Our target is a DUF2513 domain-containing protein from Burkholderiaceae, or possibly one domain of it.

Target sequence: MKFEWDVARGILQAIEDSPQSRRDFDFSSLVIDAEVLHYHLELMSQRGLIETLRHSGLNMPYPQHSVISMRLDGHELLEVMRNDTMWGNIKATVKEKGLGLTLDAIKAAGAWLIHRAFTMHGGS

Starting nanobody, numbered sequentially along the chain: QVQLQESGGGLVQAGGSLRLSCVASGRTIENDVMVWFRQAPGKERKFVAAILFSITRYAESVKGRFTISRDNAKNTVHLQMNSLKPEDTAVYYCHSRNITTEEAYWGKGTQVTVSS

Every structure and outcome here is a computational prediction, and none comes from an assay.

We begin in the binder's CDR2. With isoleucine 51 mutated to alanine, the modelled complex seems about as tightly bound. Both side chains only graze the target's Phe118, so there is apparently little to lose. The starting design remains the running best.

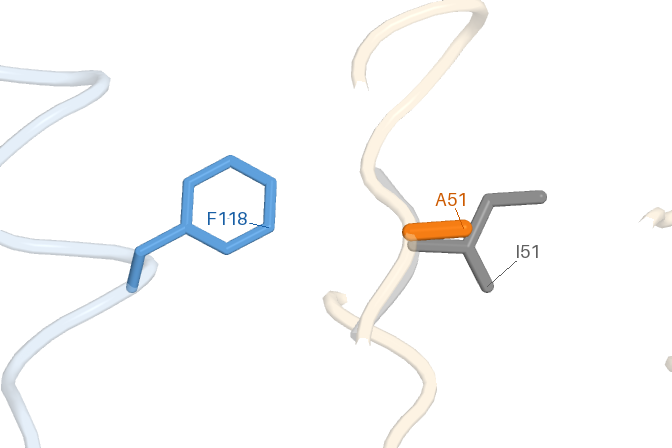
Isoleucine 51 to alanine beside Phe118, with the old side chain gray, the new one orange and target residues blue. Each close-up shows one of several predicted models, with close polar atoms joined by dashes; a bond that most other predictions lack is treated as absent in the text.

Predicted binding after mutating phenylalanine 53 to tryptophan, also in CDR2, is worse than that of the running best. Both rings rest on the target's Asn83 and Met86, and the binder's His95 even gains a hydrogen bond to the target's Gly122 backbone. These contacts don't explain the decline.

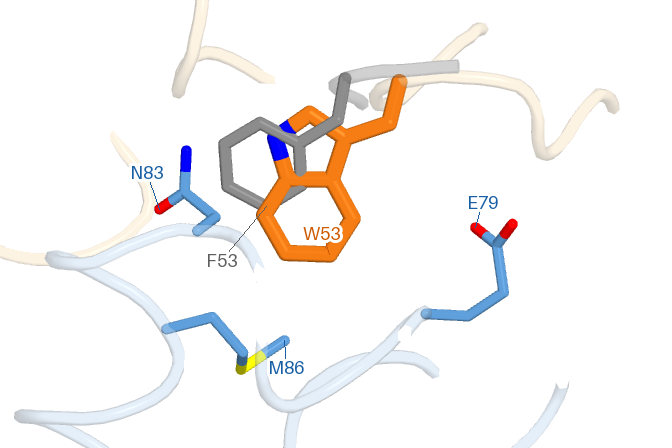
Phenylalanine 53 to tryptophan, with the target's Glu79, Asn83 and Met86.

With arginine 57 to lysine installed in CDR2, we expect a roughly equivalent binder. Either long, positive side chain lies against the target's Phe118, so arginine's guanidinium group seems dispensable. We keep the arginine.

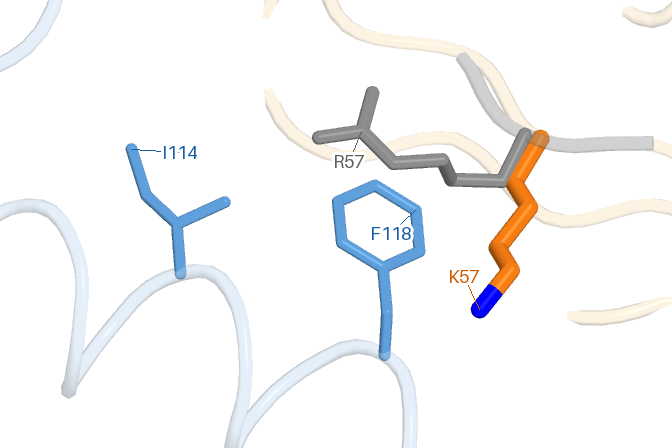
Arginine 57 to lysine, with the target's Ile114 and Phe118.

In CDR3, glutamate 102 to methionine leaves the modelled complex about as tightly bound. A salt bridge to the target's Arg116 gives way to nonpolar contact with its Met120. The binder's Ile99 gains a backbone hydrogen bond to Arg116, while its Arg97 loses one to the target's Ala117 and its Val35 leaves the target's His121. The exchanges seem to cancel, and glutamate stays.

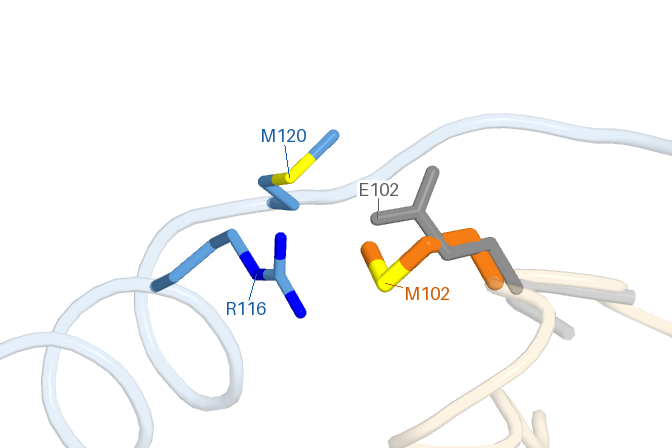
Glutamate 102 to methionine, with the target's Arg116 and Met120.

Predicted binding after mutating valine 33 to serine, in CDR1, is better than that of the running best. Serine keeps valine's contacts with the target's Ala117 and Phe118 and adds a hydrogen bond to the Ala117 backbone, which valine's side chain cannot make.

The pose also shifts. The binder's Val35 and Phe37 move from the target's His121 to its Phe118 and Met120, respectively. The binder's Phe53 reaches the target's Thr85, while its Asn31 loses a hydrogen bond to the target's Asn83. Both the new bond and the new seating may contribute, and this becomes the running best.

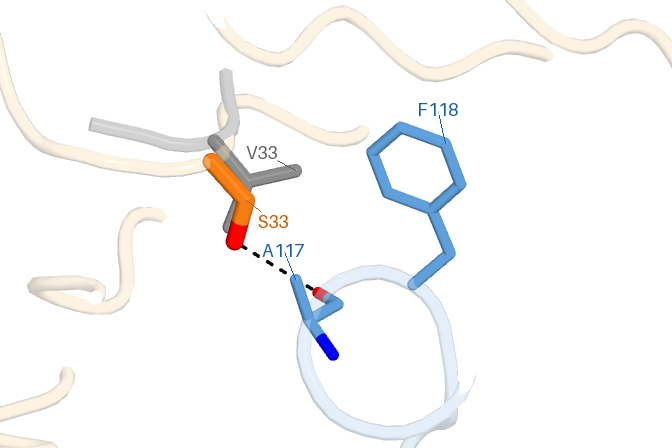
Valine 33 to serine, with the target's Ala117 and Phe118.

With arginine 97 to lysine installed in CDR3, we expect a superior binder. In the shifted pose, arginine hydrogen-bonds to the backbone of the target's Arg116 and Thr119 and touches its His121. Lysine does all that and also meets the target's Ala117, so its slimmer tip perhaps fits better. The running best now carries Ser33 and Lys97.

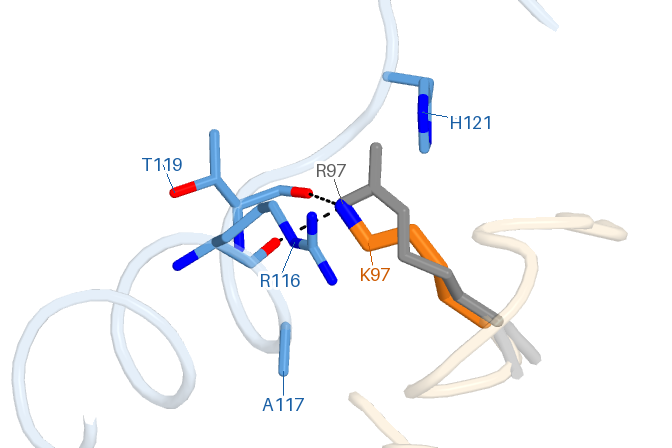
Arginine 97 to lysine, with the target's Arg116, Ala117, Thr119 and His121.

With lysine 97 mutated to isoleucine, the modelled complex seems more loosely bound. Both backbone hydrogen bonds disappear, and this residue touches only the target's Met120. The position apparently needs a long hydrogen-bond donor that can reach the carbonyls at the end of the target's helix.

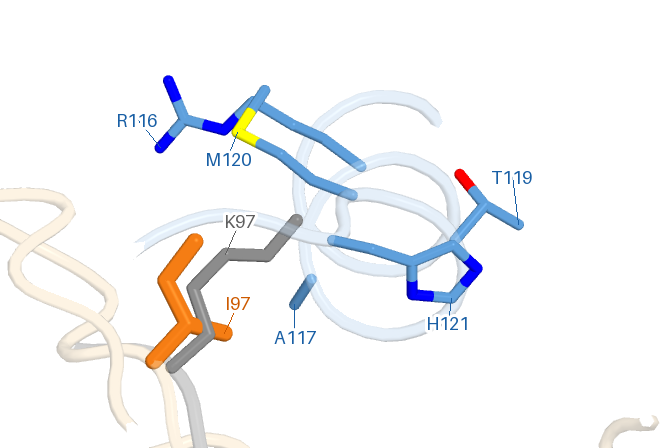
Lysine 97 to isoleucine, with the target's Arg116, Ala117, Thr119, Met120 and His121.

Predicted binding after mutating isoleucine 51 to phenylalanine is worse than that of the running best. The ring still hardly reaches the target's Phe118, but CDR3 suffers: Lys97 loses the target's Ala117, Ile99 its backbone hydrogen bond to the target's Arg116, and Glu102 its packing against that arginine. Since alanine is tolerated here, the extra bulk may be disturbing the binder's shape.

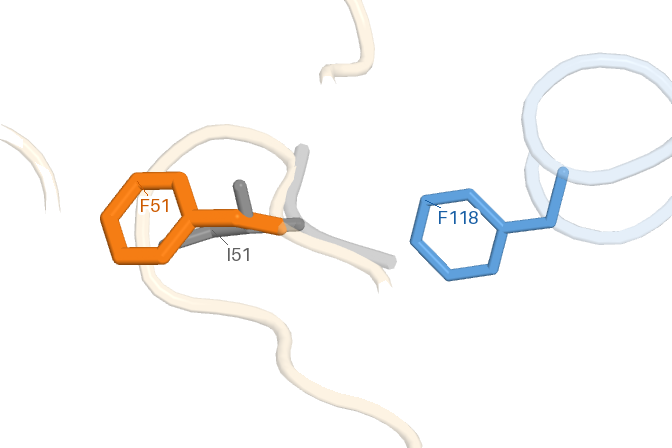
Isoleucine 51 to phenylalanine, with the target's Phe118.

With leucine 52 to lysine installed in CDR2, we expect a far inferior binder. Leucine sits against the target's Phe118, whereas the lysine variant cannot be placed reliably on the target at all. A plausible reason is the cost of burying a charge in this hydrophobic patch.

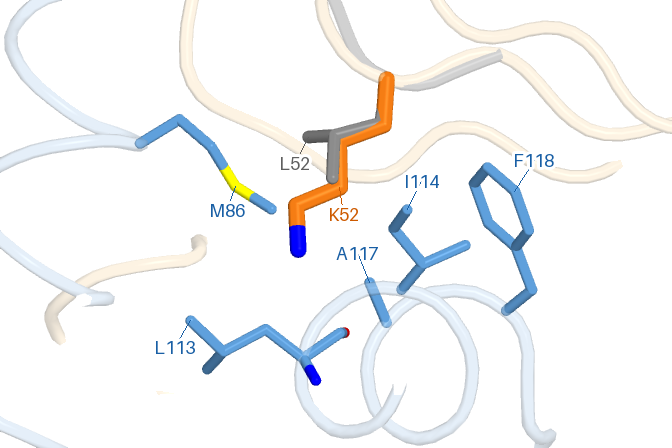
Leucine 52 to lysine, laid onto the earlier pose, with the target's Met86, Leu113, Ile114, Ala117 and Phe118.

Nearby, alanine 50 to phenylalanine leaves the modelled complex more loosely bound. Alanine touches only the target's Phe118, and the ring adds its Ile114 and Ala117. The binder's Phe47 also reaches Phe118, and its Arg57 forms a salt bridge with the target's Glu79. But the binder's Ser33, Val35 and Leu52 all lose Phe118, suggesting that the ring crowds out its neighbors.

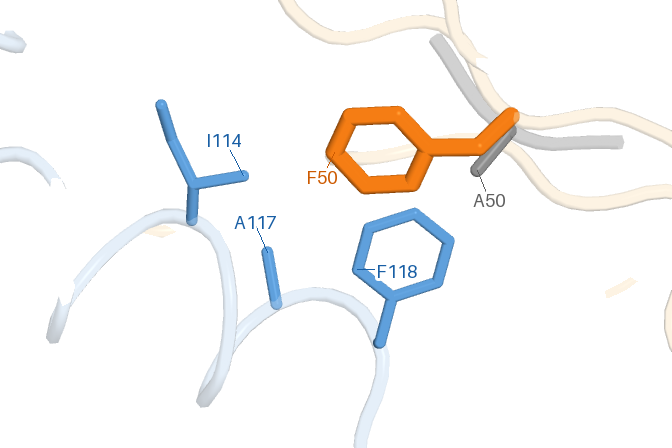
Alanine 50 to phenylalanine, with the target's Ile114, Ala117 and Phe118.

Predicted binding after mutating alanine 50 to serine is worse than that of the running best. Serine still meets the target's Phe118, but its hydroxyl gains no hydrogen bond to the target, and the binder's Phe53 slips off the target's Thr85. Taken with the phenylalanine result, this suggests that position 50 should be both small and nonpolar.

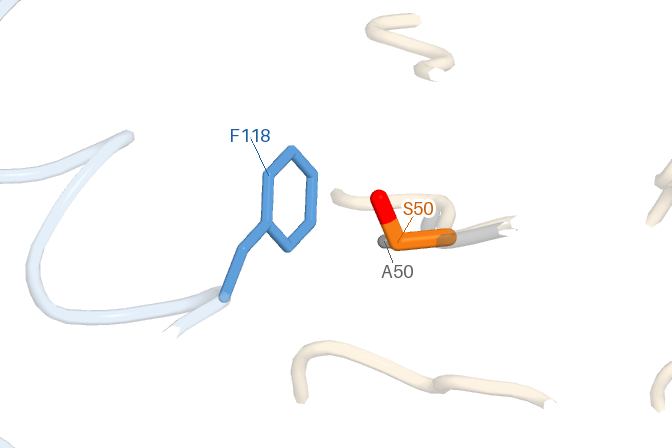
Alanine 50 to serine, with the target's Phe118.

With asparagine 31 to tyrosine installed in CDR1, we expect a much inferior binder. Tyrosine still leans on the target's Thr85 but loses asparagine's hydrogen bond to it. The binder's Ile99 also loses its backbone bond to the target's Arg116, though the salt bridge from Arg57 to the target's Glu79 appears again. The short amide probably suits this polar spot better.

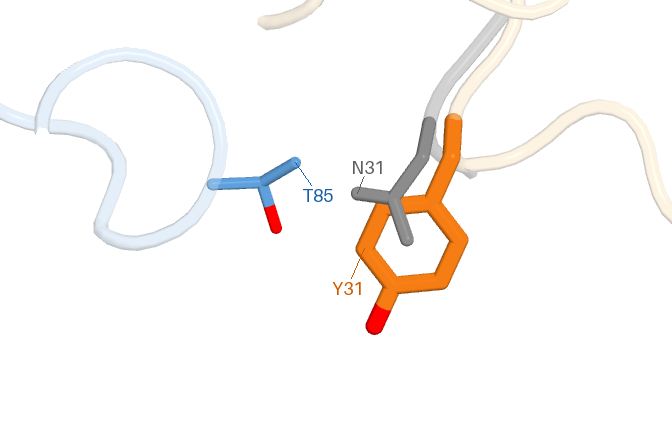
Asparagine 31 to tyrosine, with the target's Thr85.

With threonine 100 mutated to tryptophan in CDR3, the modelled complex seems far more loosely bound. A hydrogen bond to the target's Asn89 becomes mere contact. The binder's Asn31 leaves the target's Thr85 entirely, and its Ile99 loses the backbone bond, while its Arg57 again gains the salt bridge. The large indole seems to unseat both CDR1 and CDR3.

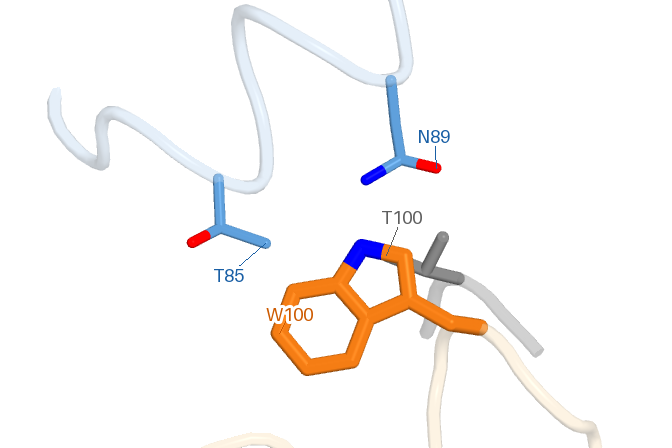
Threonine 100 to tryptophan, with the target's Thr85 and Asn89.

Predicted binding after mutating isoleucine 99 to tyrosine, next door, is worse than that of the running best. Isoleucine nestles against the target's Leu113 and makes that backbone bond to its Arg116. Tyrosine instead contacts the target's Thr85, Met86 and Ala117 and hydrogen-bonds to its Asn89, while the binder's Arg57 gains the target's Glu79 and Ile114. However, the binder's Asn31 and Phe53 both lose Thr85, so the new contacts apparently displace more useful ones.

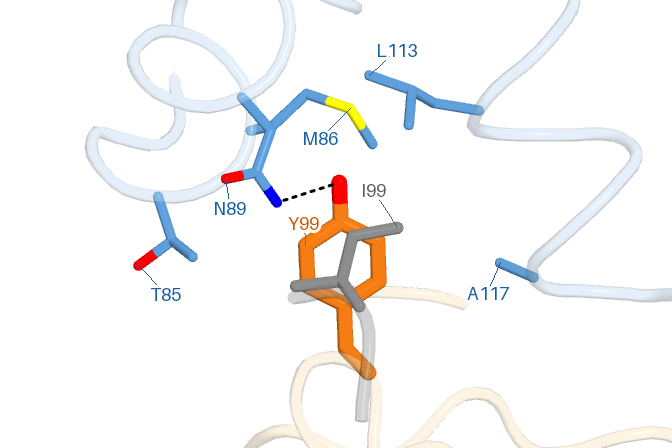
Isoleucine 99 to tyrosine, with the target's Thr85, Met86, Asn89, Leu113 and Ala117.

With glutamate 102 to serine installed, we expect a roughly equivalent binder. Serine gives up the salt bridge and only brushes the target's Arg116. As with methionine, losing the charge pair appears to cost little, perhaps because water competes for it. Glutamate stays.

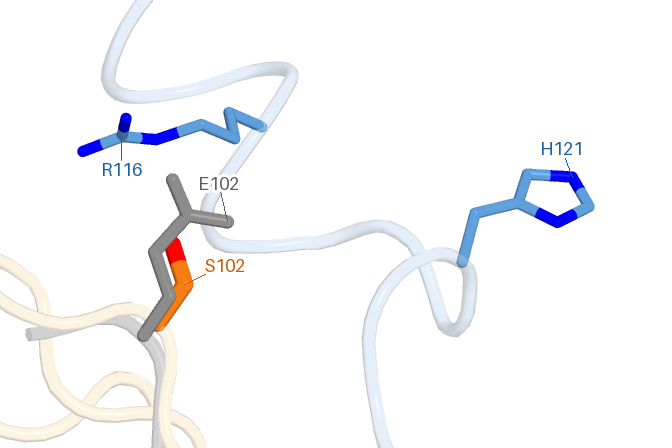
Glutamate 102 to serine, with the target's Arg116 and His121.

With phenylalanine 53 mutated to leucine, the modelled complex seems much more loosely bound. Leucine keeps the target's Asn83 and Met86 but misses its Thr85. The binder's Ser54 and Ile99 lose hydrogen bonds to the target's Arg82 and Arg116, respectively, although Asn31 gains one to Asn83 and Ile99 reaches Met86. Since tryptophan also falls short, phenylalanine's size and flat shape seem to fit best.

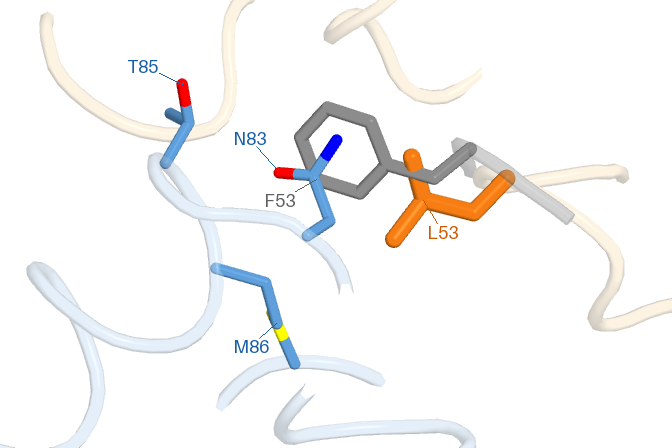
Phenylalanine 53 to leucine, with the target's Asn83, Thr85 and Met86.

The best design overall carries two mutations, valine 33 to serine and arginine 97 to lysine. It is predicted to bind far better than the starting nanobody, with moderate confidence in the modelled interface.

Final sequence: QVQLQESGGGLVQAGGSLRLSCVASGRTIENDSMVWFRQAPGKERKFVAAILFSITRYAESVKGRFTISRDNAKNTVHLQMNSLKPEDTAVYYCHSKNITTEEAYWGKGTQVTVSS

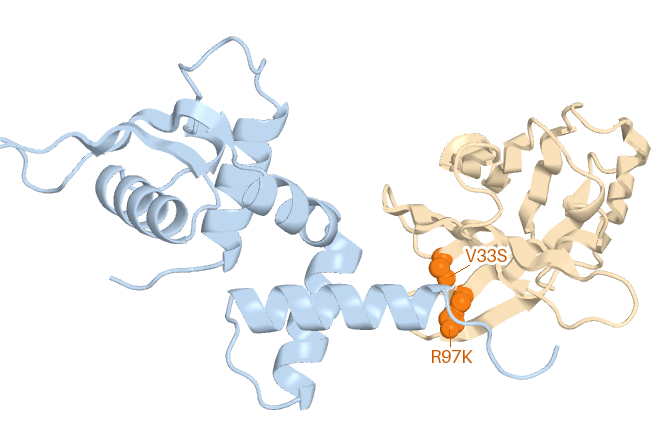
The final complex, with the target pale blue, the binder pale orange and the mutated side chains as orange spheres.

So what does this target want? The predictions favor a close, largely nonpolar fit around its Phe118, with a small alanine at binder position 50 and leucine at 52. They favor hydrogen-bond donors for its backbone from Arg116 to Thr119: a short serine at binder position 33 and a long lysine at 97, with Ile99 adding a backbone bond. Along the target's stretch from Asn83 to Asn89, they favor the binder's Phe53 for packing and its compact, polar Asn31 and Thr100 for hydrogen bonds.

Binder position 102 looks tolerant, 57 accepts either positive residue, and 51 can shrink. The predictions argue against lysine at 52, serine at 50, isoleucine at 97, resizing the side chain at 53, and aromatic rings at 31, 50, 51, 99 or 100, where any new contacts come at the expense of existing ones.